Designing a minibinder against a marR-type DNA-binding domain

The target is an HTH marR-type domain-containing protein from Cellulomonadaceae. The binder is a chain of 65 residues whose two helices lie against it. The site poses a mixed chemical problem: greasy patches lie close to arginines, aspartates and glutamates, so a binder must bury oily side chains while also answering scattered charges. All structures here are computed, and every statement about binding comes from a prediction model, not from a laboratory measurement.

The target sequence is: MGTALSQLIGPLRRGIHRVSRADDVSARVTGSQVAERHVTEPQIEVLRLLASGGAAWSTGTLAVRLDLAPSTLSNLLKAMERGGLITRTRVVDDQRRVDVAVQESGLEALRRHDAHVAHVLDGYLAGLSEHDRDALERALPALARLTDALGGASAGSR

The binder starts as: MSRKLARAIVFFIYGFDQLLRFRRRARRFRRRSGDPELNRELDEEDREFLRSFRERFRRFLEALR

Predicted starting complex, target first:
């Protein structure tokens, strides 16, 4: 019962992603939009993670959070660095630690990806009743409060 | 309008899903590993992720008004 939101989020993300890719393929065939085809889904996942923090991230924690083998992560990050999306800096005195930081071009690529996804979703929202759109809009402040509760010691411990 | 609503929904769905997945993976790692340094880094990054997510989500909500 209390896990309904967590059980719904994943399928929703996958569904939104699926329809946004179908739209991207259609746009590519018609030549009507500038596609973000240079950035892969694994790269978007990394960019989204990096965009959420203000500091450099270690490759050790990235491997855990992304559930990737170290060699797979290394190859992914190498490709992203070659593409100018991130920088990698080896930490002095800790040879297993490499700090990863997003570059402006990486943030821009993420922003374009999310704008495209939102554009596609907007089309589906237009097909809903006004009642359902209003319900979704009213739900967002409650979701913000839920997010605050998940803040641990800062909010959720009270 | 509905474009701003779509942007807020996308931001929430993608970010919240990422948070839940990362927390599950960090929990699994902690149970299988005795690496206290990495566990400390994972906790620190989780707090930063959530703080940033909350702040950015609020901005999307303000745009809806």
């Amino acid at each position: 019962m209390g896990t309904a939101l967590s059980q719904l989020i994943g399928p929703l993300r996958r569904g939104i992603h699926r329809v946004s890719r179908a739209d991207d393929v259609s746009a590519r065939v018609t030549g009507s939009q500038v596609a973000e085809r240079h950035v892969t889904e694994p790269q978007i996942e990394v960019l989204r993670l990096l965009a959420s923090g203000g500091a450099a991230w270690s490759t050790g924690t990235l491997a855990v959070r992304l559930d990737l083998a170290p060699s797979t992560l290394s190859n992914l990050l190498k490709a992203m660095e070659r593409g100018g999306l991130i920088t990698r800096t080896r930490v002095v005195d800790d040879q297993r630690r490499v700090d990863v930081a997003v570059q402006e071009s990486g943030l821009e690529a993420l922003r374009r990806h999310d704008a495209h996804v939102a554009h596609v979703l907007d089309g589906y929202l237009a097909g809903l009743s006004e009642h359902d759109r209003d319900a979704l809009e009213r739900a967002l402040p409650a979701l913000a409060r839920l997010t605050d509760a998940l803040g641990g010691a800062s909010a959720g411990s009270r | 309008m509905s474009r701003k609503l779509a942007r807020a929904i996308v931001f929430f769905i993608y970010g919240f899903d990422q948070l839940l997945r990362f927390r599950r993976r960090a929990r699994r790692f902690r149970r299988r590993s005795g690496d206290p340094e990495l566990n400390r880094e994972l906790d620190e990054e989780d707090r930063e992720f959530l703080r940033s997510f909350r702040e950015r989500f609020r901005r999307f909500l303000e745009a809806l008004r």

On the target, Leu125, Leu140 and Leu143 form part of the oily surface, and Arg13, Arg65, Asp122 and Asp148 are among the charges around it. Trp57 and Arg97 sit in loops. In the starting model, the binder's helix 1 sets Leu5, Ile9 and Phe12 against oily target residues, while helix 2 adds Phe57 and Leu61. Binder Glu41 pairs with target Arg97, and binder Arg54 with target Asp148. Each candidate below changes the working design, meaning the best one so far, and replaces it only if it is predicted to bind better.

The first candidate carries Q18L, F22T and F29Y, all in helix 1. Together they are predicted to make binding stronger, so all three are kept. Gln18 hydrogen-bonds to the backbone of target Glu45 and lies against Arg48 and Leu49; Leu18 gives up that bond but keeps the neighbors. Thr22 still touches Arg65 but loses Leu49, and Tyr29 stays against Val64. An oily side chain beside Leu49 may help, though the three swaps are not separated.

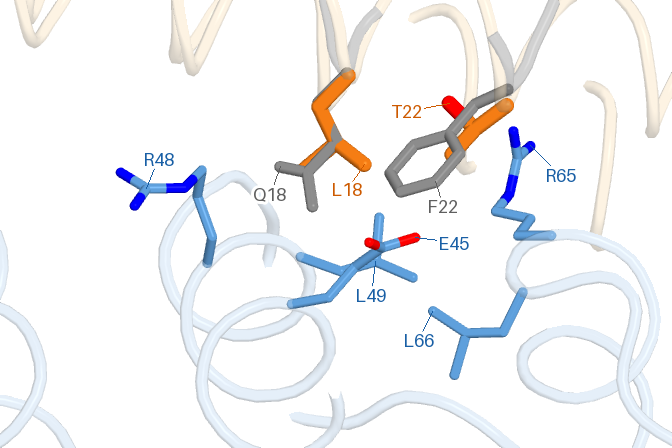
Close-up of Q18L and F22T near target residues Glu45, Arg48, Leu49, Arg65 and Leu66, with the old side chains gray, the new ones orange and the target's residues blue. The close-ups each come from a single predicted structure, whose polar contacts are dashed; the text goes by what most predictions agree on, which may be fewer bonds.

The next candidate combines I13Q in helix 1 with L38F and R54Y in helix 2. With these in place, the binder is predicted to underperform the working design, which stays as it was. Ile13 touches target Ile9, Leu12 and Arg13, but Gln13 keeps only Arg13. Phe38 holds Gly60 and Thr61 and adds Val64. Tyr54 loses the salt bridge to Asp148. Less oily contact and a lost charge pair probably outweigh the small gain at position 38.

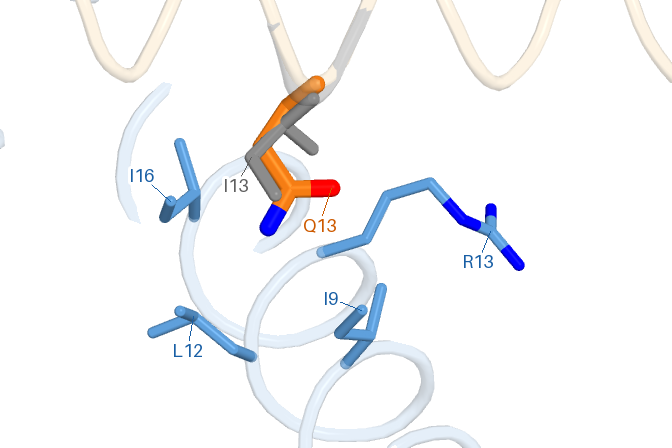
Close-up of I13Q, with target residues Ile9, Leu12, Arg13 and Ile16.

Now R25N in helix 1 is paired with F49Y in helix 2. Introducing both is predicted to raise binding to the target, and both are carried forward. In the working design, Arg25 pairs with target Glu45, hydrogen-bonds to the backbone of Arg65 and touches Asp67. Asn25 keeps the bond at Arg65 but drops the other two partners. Tyr49 holds the same neighbors as Phe49, Leu49 and Ser52 on the target. Removing a positive charge beside Arg65 may help, but either swap could be responsible.

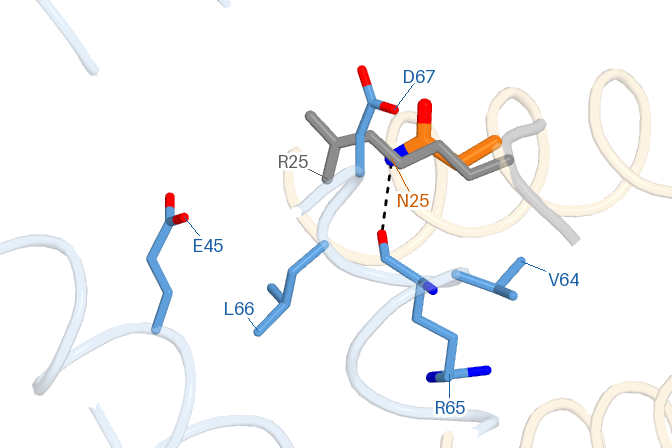
Close-up of R25N, with target residues Glu45, Val64, Arg65, Leu66 and Asp67.

The following candidate brings R3Q in helix 1 together with E48D and L64G in helix 2. Relative to the working design, these likely make a looser binder, so they are dropped. All three positions lie at the margin of the modelled interface. Gln3 stays near Asp122 and comes close to His119, Asp48 remains near Ser52 but not Gly53, and Gly64 loses the slight contact with Glu137 and Leu140. Changes this small do not explain the result.

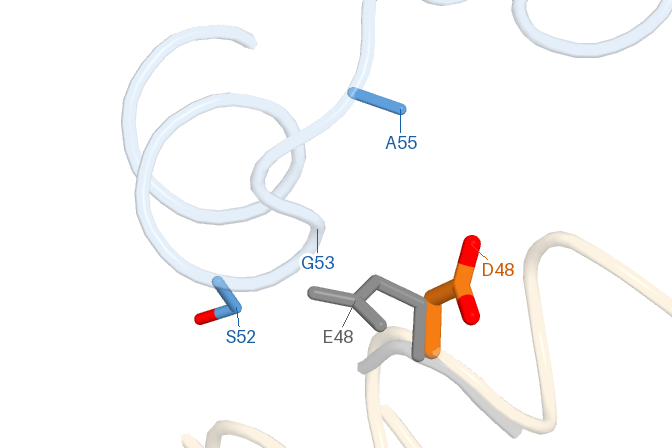
Close-up of E48D, with target residues Ser52, Gly53 and Ala55.

Next come S2T in helix 1 and E45H and D46E in helix 2. S2T, E45H and D46E in the binder: likely on par with the working design, which is retained. Thr2 keeps the hydrogen bond to Asp122 and also touches Leu125. His45 loses Glu45's hydrogen bond to Thr61 but stays against Trp57 and Thr61. Glu46 sits near Arg65 just as Asp46 did, with the same negative charge. An aromatic ring beside Trp57 may make up for the missing bond.

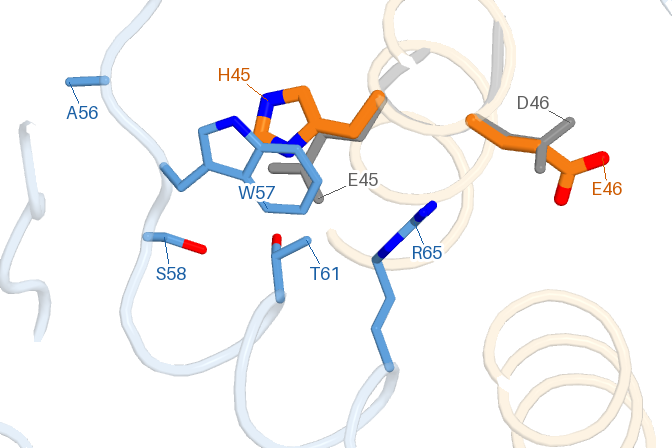
Close-up of E45H and D46E, with target residues Ala56, Trp57, Ser58, Thr61 and Arg65.

E45H returns, this time with R58H, also in helix 2. The pair is predicted to make binding no different, and the working design stands. His45 again lies against Trp57 and Thr61, now reaching Ala55 and hydrogen-bonding to Trp57 instead of Thr61. Arg58 makes only slight contact with Asp148, whereas His58 forms a hydrogen bond to it. One polar contact seems to be exchanged for another at position 45.

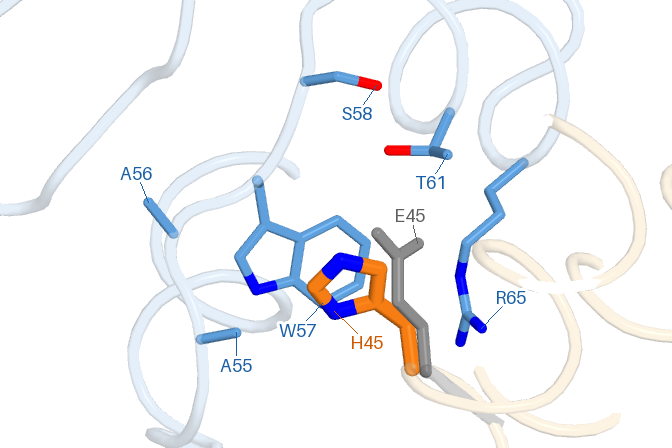
Close-up of E45H, with target residues Ala55, Ala56, Trp57, Ser58, Thr61 and Arg65.

Another candidate has F12L and A26I in helix 1 and L50V in helix 2. With all three in place, the binder is expected to fall short of the working design, which is unchanged. Phe12 spans Ile9 and Leu143 on the target, while Leu12 reaches only Leu143. Ile26 gains contact with Arg65, and Val50 keeps Gly151 but loses Leu150. Two smaller side chains probably fill the oily surface less well, though the blame cannot be divided.

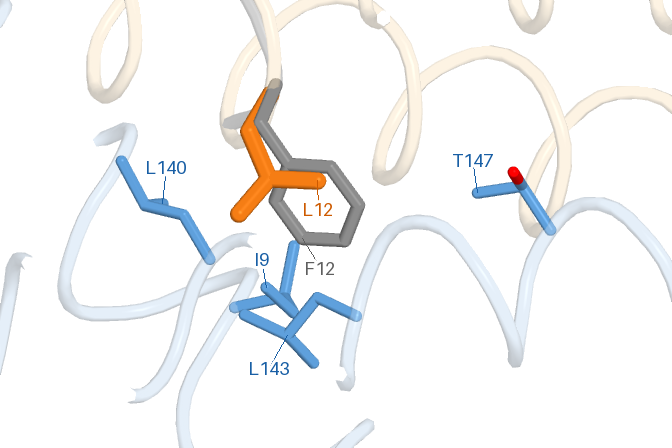
Close-up of F12L, with target residues Ile9, Leu140, Leu143 and Thr147.

S2I is then tried alongside E45H. Introducing them is predicted to leave binding to the target intact, with no gain to carry forward. Ser2's hydrogen bond to Asp122 disappears, but Ile2 touches Asp122, Leu125 and Arg133. His45 keeps Trp57 and Thr61 and hydrogen-bonds to Trp57. At position 2, added oily contact with Leu125 may offset the lost polar one.

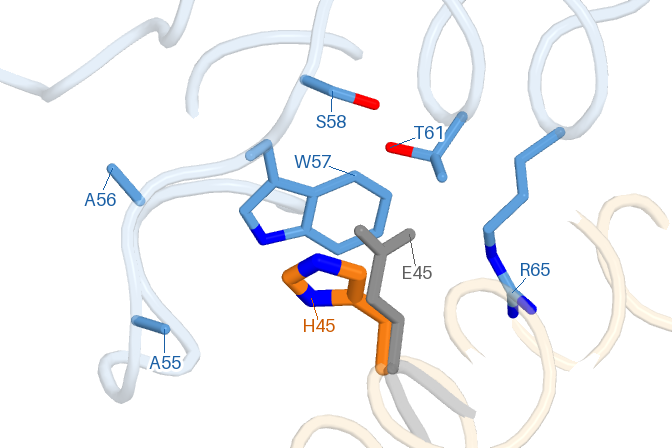
Close-up of E45H, with target residues Ala55, Ala56, Trp57, Ser58, Thr61 and Arg65.

E45H and D46E are next tested without any change at position 2. They likely make the binder neither tighter nor looser than the working design, which remains in use. His45 touches Trp57, Thr61 and Arg65 but has no hydrogen bond to Thr61, and Glu46 stays near Arg65. Keeping the negative charge at position 46 probably explains why that swap costs little.

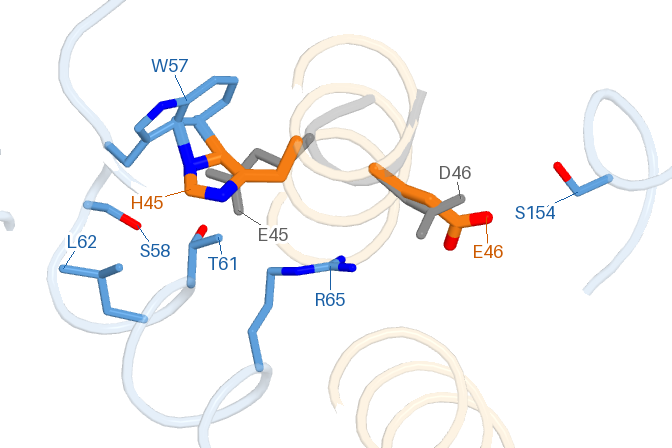
Close-up of E45H and D46E, with target residues Trp57, Ser58, Thr61, Leu62, Arg65 and Ser154.

The next set is F12L in helix 1 with F57N and L61P in helix 2. F12L, F57N and L61P in the binder: likely a far poorer binder than the working design, and none is kept. Leu12 shifts to Leu140 and Ala144, losing Ile9 and Leu143. Asn57 retains only Ala144 of Phe57's three partners, Leu140, Leu143 and Ala144. Pro61 loses Leu140 altogether. The shared theme is lost oily contact, though proline's tendency to disturb helices may add to the damage.

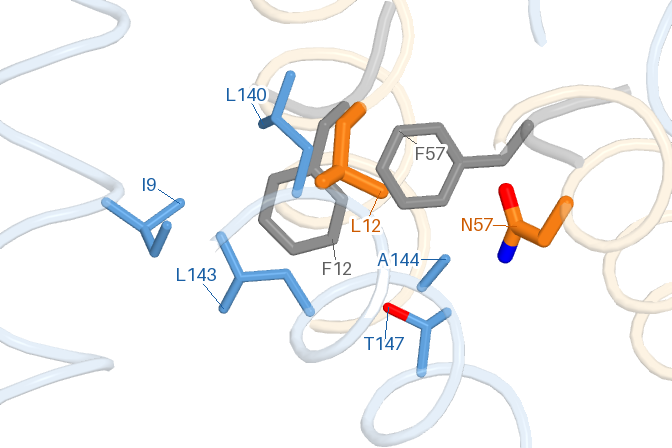
Close-up of F12L and F57N, with target residues Ile9, Leu140, Leu143, Ala144 and Thr147.

F57N is now combined with F12Y. The two are predicted to make binding weaker, and the working design is left alone. Tyr12 keeps Leu143 and gains Ala144, but loses Ile9. Asn57 hydrogen-bonds to the backbone of Ala144 and touches Thr147, yet gives up Leu140 and Leu143. A polar side chain is probably a poor replacement for phenylalanine beside two leucines, although Tyr12 may also contribute.

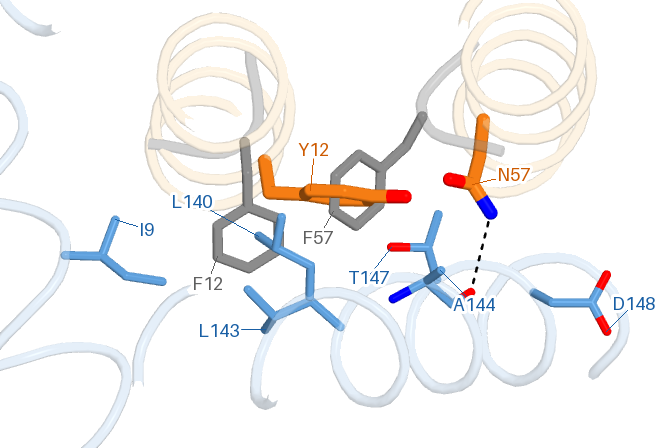
Close-up of F57N and F12Y, with target residues Ile9, Leu140, Leu143, Ala144, Thr147 and Asp148.

Two trimmed side chains in helix 2, L50V and L61V, make up the next candidate. With both in place, the binder is predicted to match the working design, which does not change. Val50 has only slight contact with Leu150 and Gly151, where Leu50 sat firmly. Val61 keeps Leu140 and adds Pro141. Since valine is still oily, the surface near Leu140 probably remains covered.

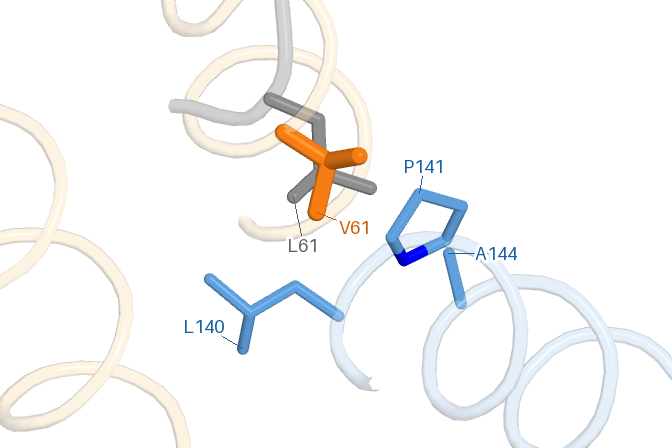
Close-up of L61V, with target residues Leu140, Pro141 and Ala144.

Three swaps in helix 1 follow: L5K, G15R and R21E. Introducing them is predicted to lower binding to the target sharply, so the working design persists. Lys5 forms a salt bridge with Glu137 but loses Leu125. Arg15 pairs with Asp114 while sitting close to the like charge of Arg48. Glu21 loses Arg21's salt bridge to target Glu45. That last reversal places a negative charge where the target is also negative, a plausible part of the loss.

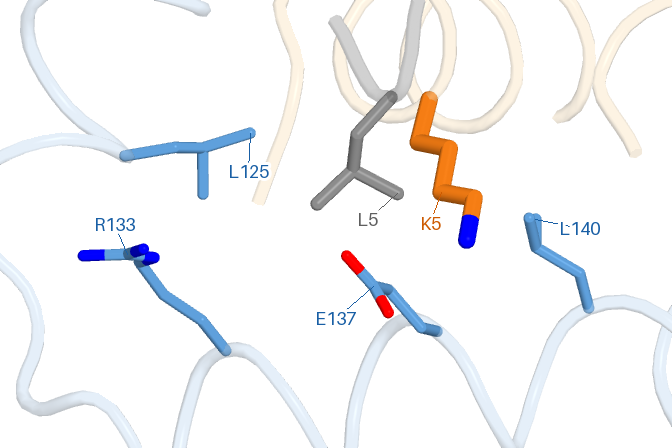
Close-up of L5K, with target residues Leu125, Arg133, Glu137 and Leu140.

Next, L5S in helix 1 joins E41L and E45Q in helix 2. Relative to the working design, this likely makes a looser binder, and the swaps are discarded. Ser5 hydrogen-bonds to Glu137 but loses Leu125. Leu41 touches Thr61 but cannot form Glu41's salt bridge to Arg97. Gln45 keeps all of Glu45's contacts, including the hydrogen bond to Thr61. The lost oily contact and charge pair are the likelier causes, but they are not separated.

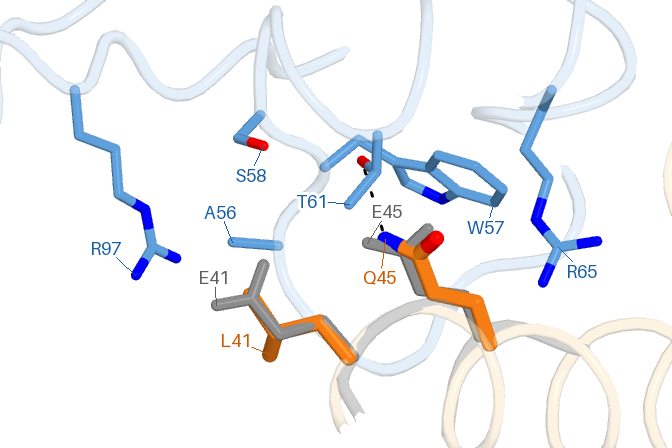
Close-up of E45Q and E41L, with target residues Ala56, Trp57, Ser58, Thr61, Arg65 and Arg97.

Position 5 changes again, with L5F alongside E48G and L61P. L5F, E48G and L61P in the binder: likely a poorer binder than the working design, which is kept. Phe5 holds Leu125 and Glu137 and adds Leu136 and Leu140. Gly48 retains a slight contact with Ser52, but Pro61 again loses Leu140. The extra contacts of Phe5 do not rescue the set, and proline in the helix is a reasonable suspect.

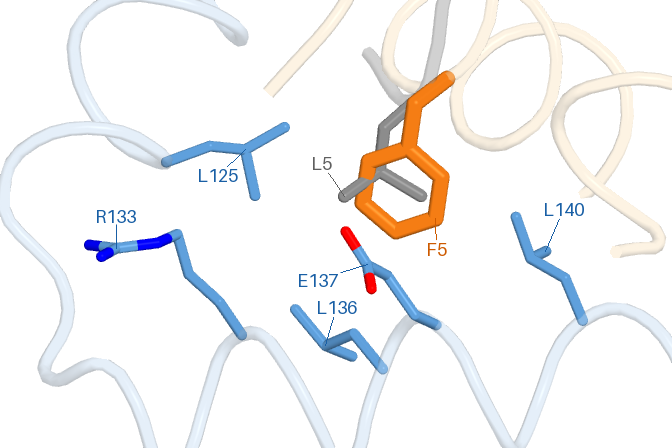
Close-up of L5F, with target residues Leu125, Arg133, Leu136, Glu137 and Leu140.

R3P in helix 1 is now paired with Y49K in helix 2. Together they are predicted to make binding much weaker, so neither is adopted. Pro3 stays only slightly in contact with Asp122. Lys49 still touches Leu49 and gains Trp57, but it loses Ser52 and sits near Arg65. Two positive charges close together probably repel, although Pro3 could also matter.

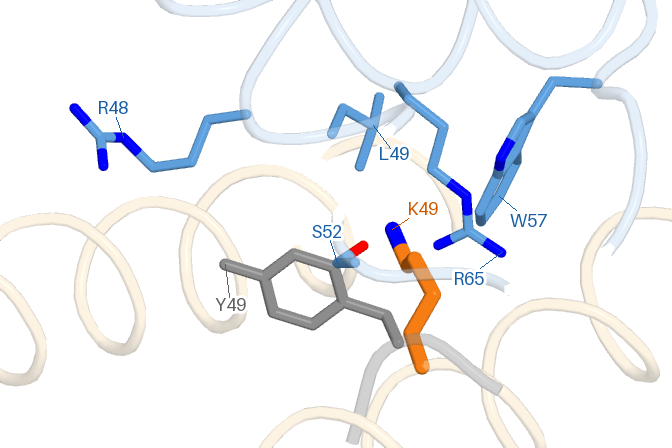
Close-up of Y49K, with target residues Arg48, Leu49, Ser52, Trp57 and Arg65.

The following candidate reverses an earlier change with N25R and adds L50V and R54A. With these in place, the binder is predicted to underperform the working design, which holds its place. Arg25 keeps the hydrogen bond to Arg65's backbone and touches Asp67. Val50 keeps Leu150 and Gly151. Ala54 still touches Thr147 and Asp148 but has no charge to pair with Asp148. That missing salt bridge is one likely cause, and the returned positive charge near Arg65 may be another.

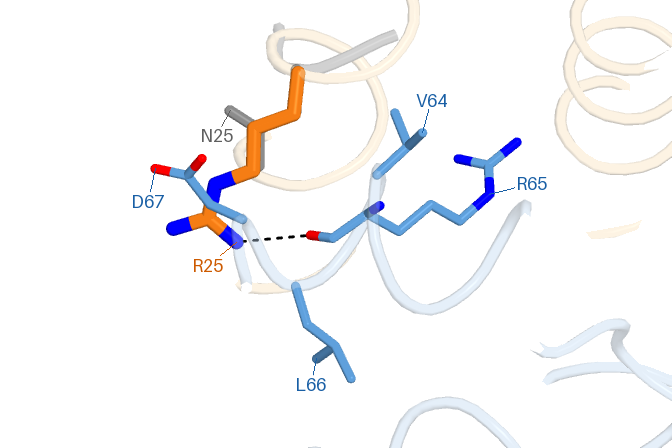
Close-up of N25R, with target residues Val64, Arg65, Leu66 and Asp67.

Another candidate carries N25Y, Y49S and L50N. Introducing all three is predicted to lower binding to the target by a wide margin, and the working design is unchanged. Tyr25 touches Arg65, Leu66 and Asp67 but loses the hydrogen bond to Arg65's backbone. Ser49 keeps Ser52 and loses Leu49, while Asn50 is left with slight contact at Gly151. Small or polar side chains probably cover the oily spots at Leu49 and Leu150 poorly.

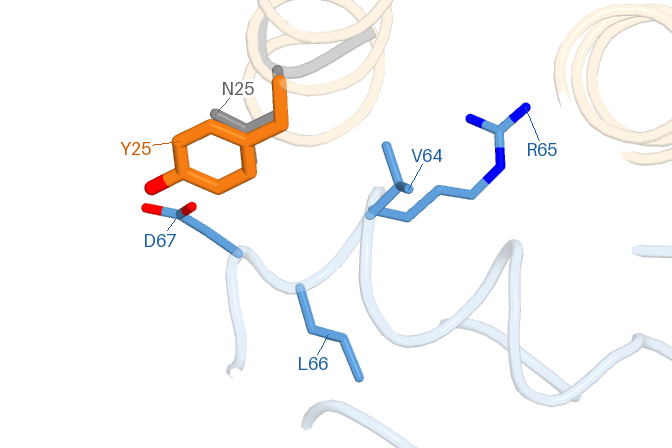
Close-up of N25Y, with target residues Val64, Arg65, Leu66 and Asp67.

The best design overall is therefore the one carrying Q18L, F22T, F29Y, R25N and F49Y, which is predicted to bind better than the starting design.

Its sequence is: MSRKLARAIVFFIYGFDLLLRTRRNARRYRRRSGDPELNRELDEEDREYLRSFRERFRRFLEALR

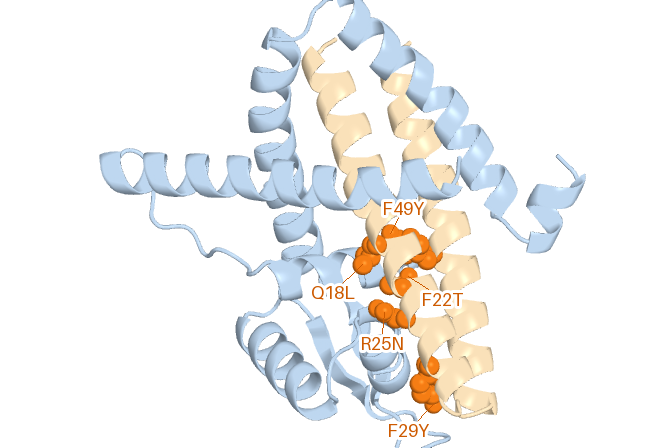
The whole final complex, with the target pale blue, the binder pale orange and the side chains that differ from the start shown as orange spheres.

What does this target want from a binder? The predictions favor an oily core: leucine at position 5, phenylalanine at 12 and 57, and leucine or valine at 61, facing target residues such as Leu125, Leu140 and Leu143. Every set that alters position 5, 12 or 57 is predicted to do worse, but always alongside other swaps, so each position's share is uncertain. Position 50 appears to accept valine, while asparagine there occurs only in a set that fares much worse.

Around that core, the predictions favor keeping Arg54 opposite Asp148, Glu41 opposite Arg97 and Arg21 opposite Glu45. At position 25, asparagine looks better than arginine or tyrosine, and at position 49 an aromatic side chain looks better than lysine or serine, again with the doubt that comes from combined swaps. Positions 2 and 45 seem forgiving: threonine or isoleucine at 2 and histidine at 45 appear only in sets predicted to be on par. The main things to avoid are polar replacements in the oily core, proline at position 61, extra positive charge near Arg65, and the loss of an existing charge pair.